# Side-chain swaps in a nanobody against a PTS EIIB protein

The target was a PTS EIIB type-2 domain-containing protein from Bacillota.

Target sequence: MAEEKIVVVVCGAGFATSTAGENEVKKVAKELGIKVKLNKRRATELKTVLSTMQPDMYLLMTPVTTELNAPKVNGVPFISGIGKEEAMEEMRQILKG

Starting nanobody, numbered sequentially along the chain: QVQLVESGGGLVQPGGSLRLSCAASGFTFDDSLDTWVRQAPGKGPEWIAVIFGDGTIWRTDSTKGRFTISRDNAKNTLYLQMTSLKPEDTALYYCAKTNLADPSKRYRGPGTQVTVSS

Modelled complex:
Amino acid sequence: MAEEKIVVVVCGAGFATSTAGENEVKKVAKELGIKVKLNKRRATELKTVLSTMQPDMYLLMTPVTTELNAPKVNGVPFISGIGKEEAMEEMRQILKG
Amino acid sequence: QVQLVESGGGLVQPGGSLRLSCAASGFTFDDSLDTWVRQAPGKGPEWIAVIFGDGTIWRTDSTKGRFTISRDNAKNTLYLQMTSLKPEDTALYYCAKTNLADPSKRYRGPGTQVTVSS
């Protein structure tokens, strides 16, 4: 069974933007033939995430200033539709590795 | 019906400043992501700065703090204050508005040209 990757999607206001980010992660996972466990968290929960989890990637749907313990991808392109392919490629590279 | 119209572009010398405006009309949703985007000849679009419905701002690192997004809700107008302009900033600048409740609903204007040359 392929190893499951852990992705934390960091939300701001509005759950619709986190759903857009989650859908793009699922698309990358399908392309790579990997399993992904998605964890939706608010930015205010990041202190707890850092103490209890070691994600493989963060997808940021809102700005954070907290230093993270795994690579991060800026999710604005998944909301705006601008620069989306570059963001997808960034996720592919992180999740391959 | 819905419309975004940019203005304020033009020819400017290196080191100069410009203030771009984006007038919005006809929009009925009130929770949006407002974005400034630039596209240089032969390159893909690059988002520069966004402002969320709650006023939260996110700027790209590529402009190194030289560009500031702001919004006047009373005038339905988005602004981009550009300073210390460089030839590499030459591009078509356009604004976009995305419905945060339904991000499949996205709108953009035709853009305003910024040319930085001595």

All structures and effects described here were computed by comparing predicted complexes, and none was measured.

## 1. P103G

The first swap, P103G in CDR3, left predicted binding essentially unchanged. The binder's Pro103 had only grazed target Ile79, and glycine made no stable contact, so there was apparently little to lose. The starting design remained the parent sequence.

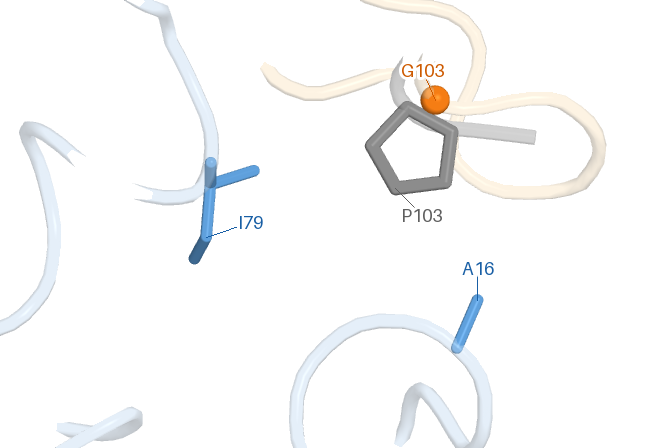
P103G beside target Ala16 and Ile79, with the old side chain gray, the new one orange and target residues blue. Throughout, dashed lines are the polar contacts of just the one model drawn; the text goes by what most predictions agree on, which may be fewer bonds.

## 2. T98L

T98L, also in CDR3, reduced predicted binding and was dropped. Leucine lay against target Ile79 as threonine had, but the binder's Arg106 lost its hydrogen bond to the Ile79 backbone and its packing against target Ser80 and Gly81. The larger side chain may have displaced Arg106.

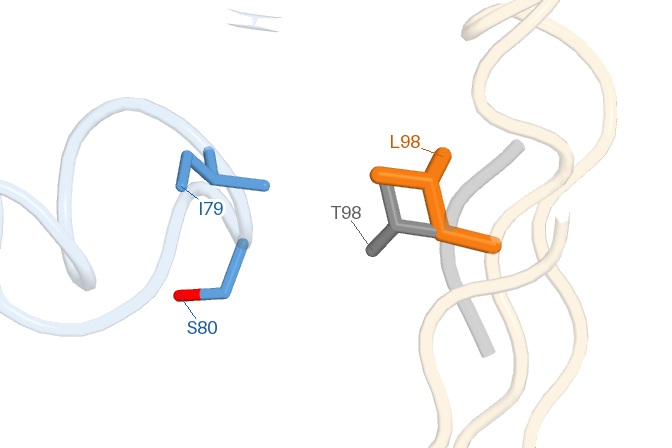
T98L with target Ile79 and Ser80.

## 3. R106Y

With R106Y in CDR3, the nanobody was more likely to bind, by the model. Arginine had hydrogen-bonded to the target backbone at Ile79 and Ser80; tyrosine instead met Ile82, a nonpolar target loop residue suited to an aromatic ring. Meanwhile, binder Thr98 gained packing and a backbone hydrogen bond at Ser80, and binder Asp61 formed a salt bridge with target Lys72. This variant became the parent sequence.

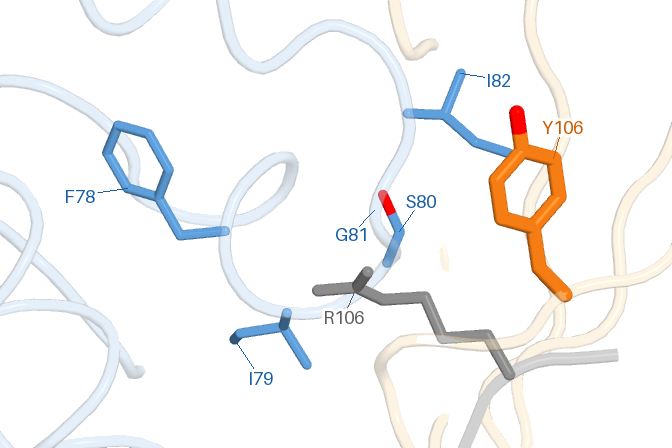
R106Y along target Phe78 to Ile82.

## 4. V50L

The CDR2 swap V50L sharply reduced predicted binding and was rejected. Valine had rested against Val76 in a target helix. With leucine, the nanobody could not be placed reliably, so crowding by the extra carbon was only a possible explanation.

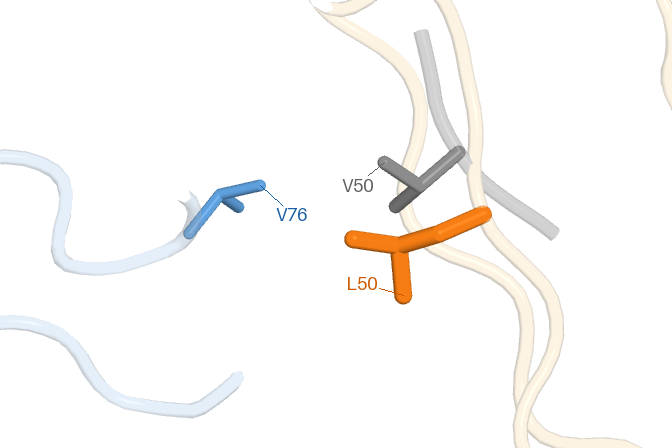
V50L beside target Val76.

## 5. T98L

Repeated alongside Tyr106, T98L made binding far less likely, by the model, and was again dropped. Threonine had touched target Ser80 and hydrogen-bonded to its backbone, a bond that leucine's side chain cannot make. The variant's position on the target was too uncertain to assign contacts.

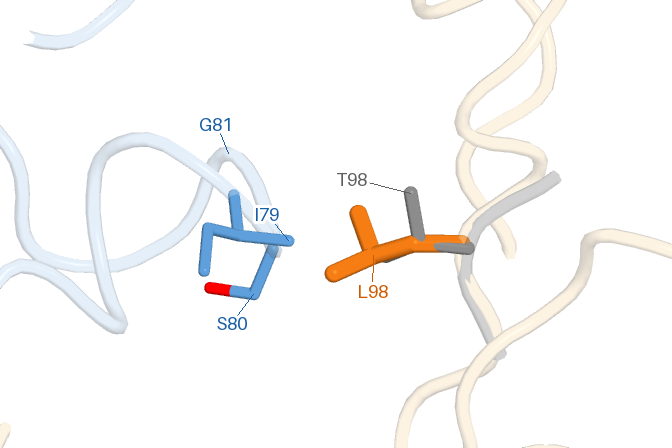
The T98L variant laid onto the earlier design's pose, with target Ile79, Ser80 and Gly81.

## 6. T98V

This step introduced T98V, and predicted binding fell. Valine, shaped like threonine but lacking its hydroxyl, still touched target Ser80 without the hydrogen bond, while binder Leu33 lost contact with target Ile79. The comparison suggested that the hydroxyl itself mattered. Thr98 was retained.

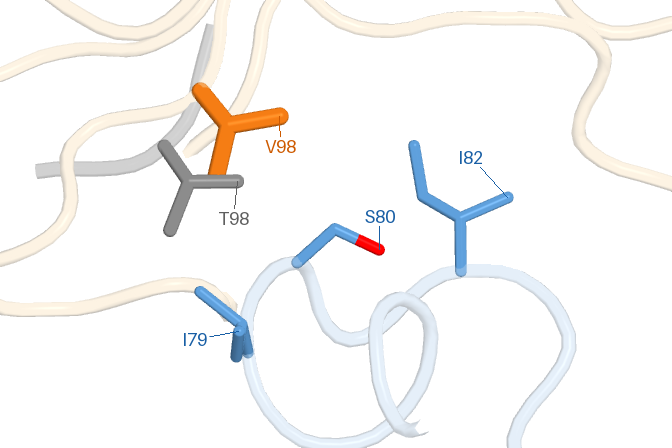
T98V with target Ile79, Ser80 and Ile82.

## 7. L33F

L33F in CDR1 greatly reduced predicted binding and was discarded. Phenylalanine reached the same target residues as leucine, Ile79 and Ser80, but the binder's Phe52 no longer met Ile79. There may have been too little room there for another ring.

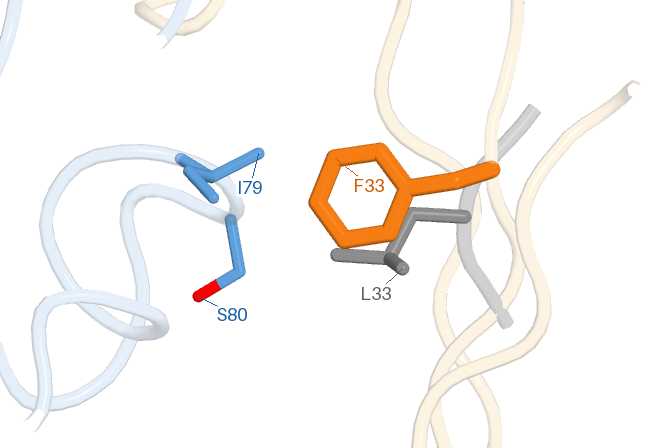
L33F beside target Ile79 and Ser80.

## 8. Y106S

After Y106S, the nanobody was less likely to bind, by the model. Serine only brushed target Ser80 and was probably too short to replace tyrosine against Ile82. Binder Leu33 lost its Ser80 contact, and the Thr98 hydrogen bond and Asp61 salt bridge also disappeared. The parent sequence kept Tyr106.

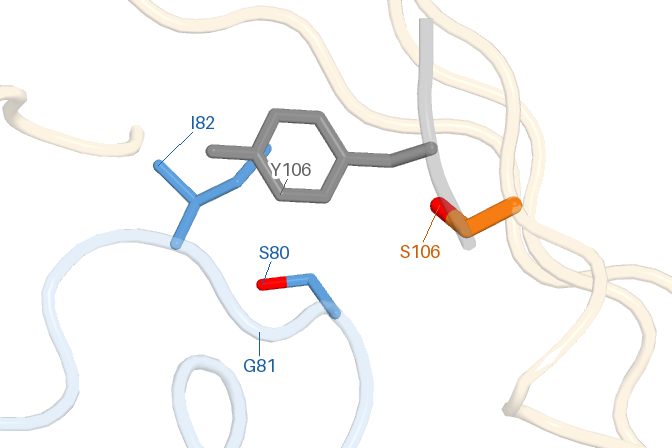
Y106S with target Ser80, Gly81 and Ile82.

## 9. T98R

T98R lowered predicted binding steeply and was not kept. Arginine preserved threonine's interactions with target Ser80 and added a hydrogen bond to the Ile79 backbone, although the binder's Asp61 salt bridge was lost. These contacts did not readily explain so large a decline.

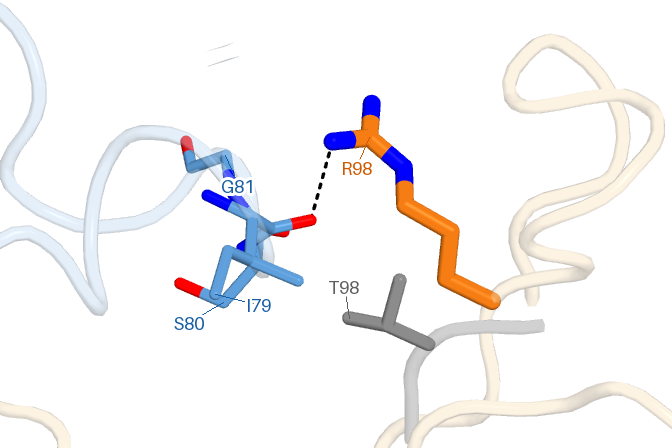
T98R with target Ile79, Ser80 and Gly81.

## 10. S104G

The CDR3 swap S104G improved predicted binding and joined R106Y in the parent sequence. Serine had made no lasting contact, whereas glycine formed a backbone-to-backbone hydrogen bond with target Ile79, and neighbouring Pro103 settled against target Ala20 and Ile79. Having no side chain, glycine plausibly let the loop bend closer. The gain came despite the loss of the binder's Asp61 salt bridge and of Thr98 packing against target Ser80.

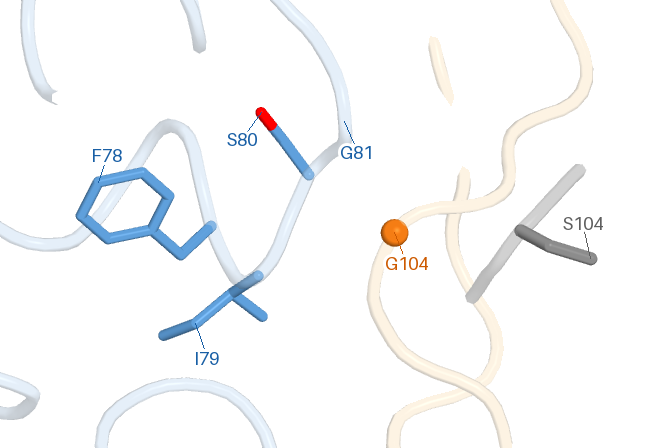
S104G along target Phe78 to Gly81.

## 11. W58M

With W58M in CDR2, predicted binding stayed about level. Tryptophan had spanned target Leu60 to Pro63, Asn74 and Val76. Methionine gave up the strand residues Leu60 and Asn74 but kept the rest, suggesting that a flexible nonpolar chain covered enough of this surface. Trp58 stayed in the parent sequence.

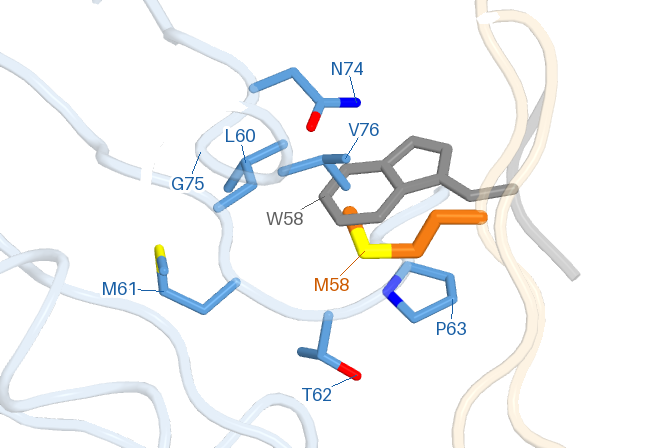
W58M with target Leu60 to Pro63 and Asn74 to Val76.

## 12. P103V

P103V made the nanobody more likely to bind, by the model, and was carried forward. Proline had contacted target Ala16, Thr17, Ala20 and Ile79; valine kept only Ile79, while the salt bridge between binder Asp61 and target Lys72 returned. Removing proline's backbone constraint may have eased the overall fit while preserving a nonpolar partner for Ile79.

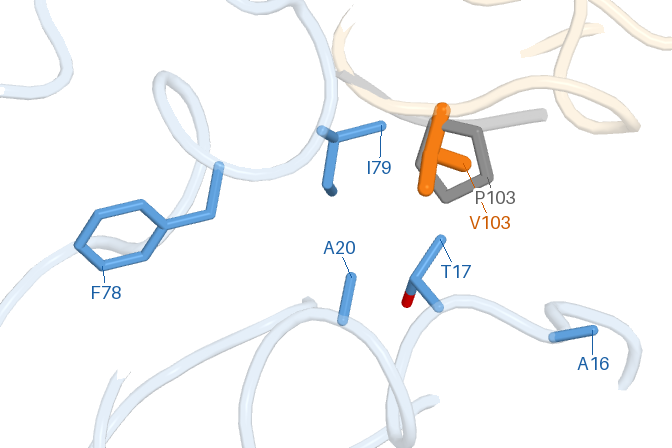
P103V with target Ala16, Thr17, Ala20, Phe78 and Ile79.

## 13. F52L

F52L in CDR2 weakened predicted binding and was set aside. Phenylalanine had leaned on target Ile79, but leucine found no consistent partner. Nonpolar character alone seemed insufficient without the reach of the ring.

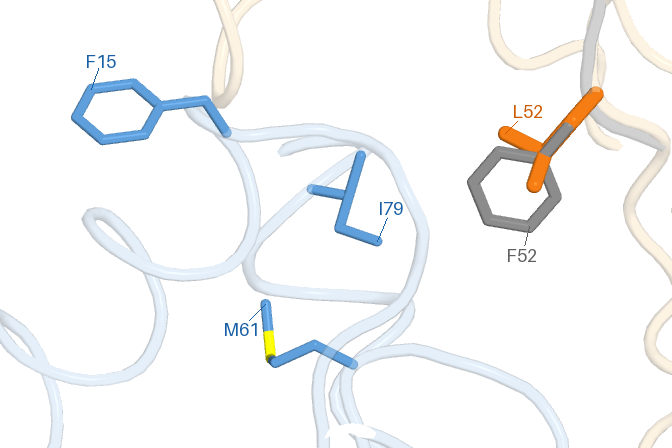
F52L with target Phe15, Met61 and Ile79.

## 14. G104D

Following G104D, binding was much less likely, by the model, so glycine was retained. Aspartate formed a salt bridge with target Lys84, but the backbone hydrogen bond to Ile79 vanished. The charge pair apparently could not compensate for the close approach that glycine had allowed.

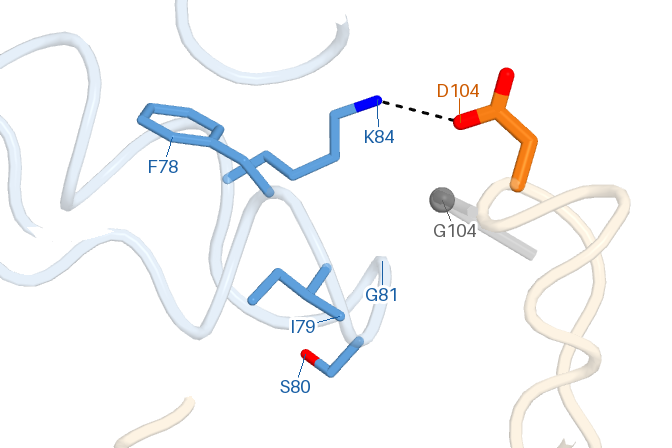
G104D with target Phe78 to Gly81 and Lys84.

## 15. Y106F

The swap Y106F reduced predicted binding and was not adopted. Both rings lay against target Gly81 and Ile82, but the binder's Asp61 salt bridge was absent with phenylalanine. Tyrosine's hydroxyl therefore seemed useful, although no direct contact explained why.

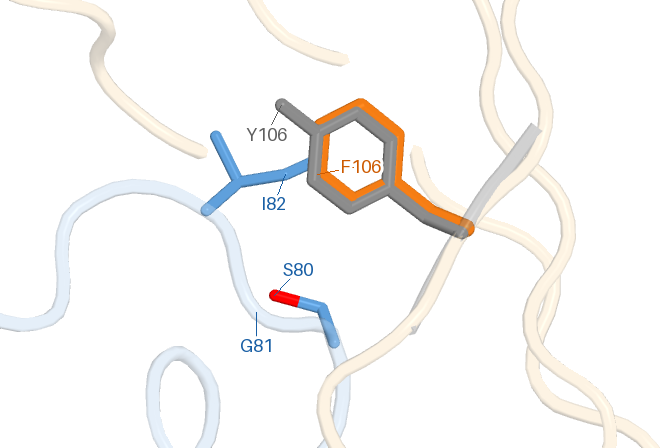
Y106F beside target Ser80, Gly81 and Ile82.

## 16. F52V

F52V caused a large drop in predicted binding, leaving the parent sequence as it was. Valine touched target Phe15 instead of Ile79, and binder Leu33 parted from target Ser80. As in step 13, a smaller side chain appeared unable to reach Ile79.

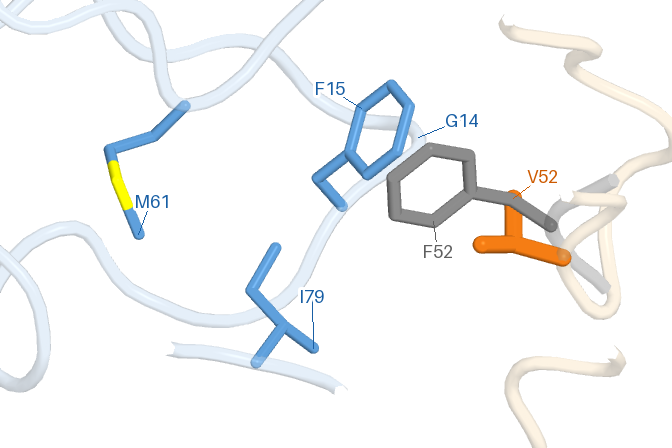
F52V with target Gly14, Phe15, Met61 and Ile79.

## 17. I57M

I57M in CDR2 had no appreciable effect on predicted binding and was not carried forward. Both side chains only skimmed target Pro63, consistent with a position at the margin of the interface.

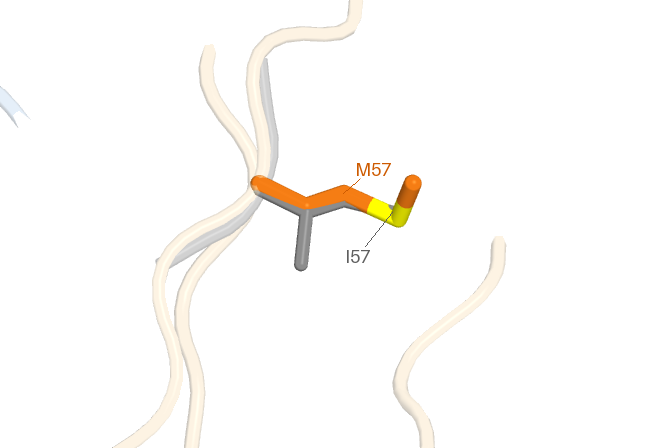
I57M, with no target residue close enough to be drawn.

## 18. L100S

With L100S in CDR3, the nanobody was far less likely to bind, by the model, and the swap was rejected. Leucine had scarcely contacted target Ile79; serine met target Phe15, and the binder's Asp61 salt bridge was lost. Leucine may have supported the loop's shape, but the contacts left the size of the effect unexplained.

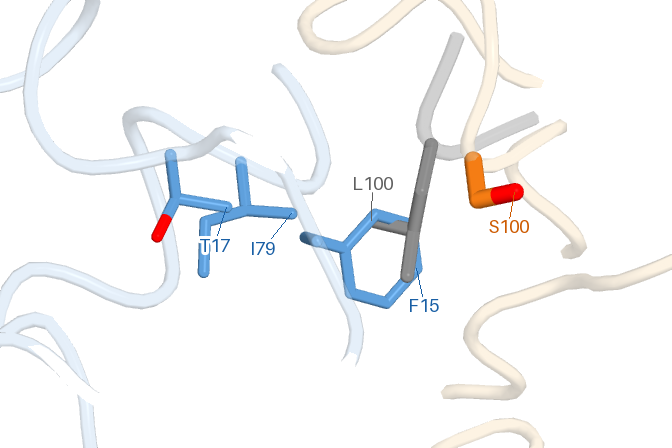
L100S with target Phe15, Thr17 and Ile79.

## The final design and the target's preferences

The best design, reached at step 12, combined R106Y, S104G and P103V, and its predicted binding was greatly improved over the start, with a confidently modelled interface.

Final sequence: QVQLVESGGGLVQPGGSLRLSCAASGFTFDDSLDTWVRQAPGKGPEWIAVIFGDGTIWRTDSTKGRFTISRDNAKNTLYLQMTSLKPEDTALYYCAKTNLADVGKYYRGPGTQVTVSS

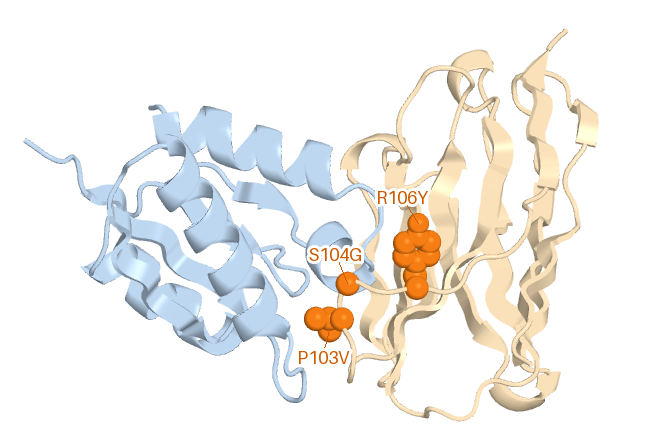
The final complex, with the target pale blue, the binder pale orange and the changes P103V, S104G and R106Y as orange spheres.

The predictions favored a largely nonpolar surface fitted around target Val76 to Ile82. The binder's Leu33, Phe52 and Val103 gathered around Ile79, its Trp47 and Val50 covered Val76, and its Val37, Pro45 and Tyr106 met Ile82. Hydrogen bonds to the target backbone came from binder Thr98 and Gly104, where a small hydroxyl-bearing side chain and no side chain, respectively, did best. At binder position 106, tyrosine was preferred to arginine, serine and phenylalanine, whereas position 58 accepted tryptophan or methionine over target Met61 to Pro63. The salt bridge from binder Asp61 to target Lys72 often accompanied better predictions, though step 10 showed that a gain did not require it.

In the binder, the predictions argued against added bulk at positions 33 and 50, smaller aliphatic residues at 52, leucine, valine or arginine at 98, serine at 100 and aspartate at 104. Overall, they favored side chains sized to the surface around target Ile79 and a close approach to its backbone over simply adding contacts.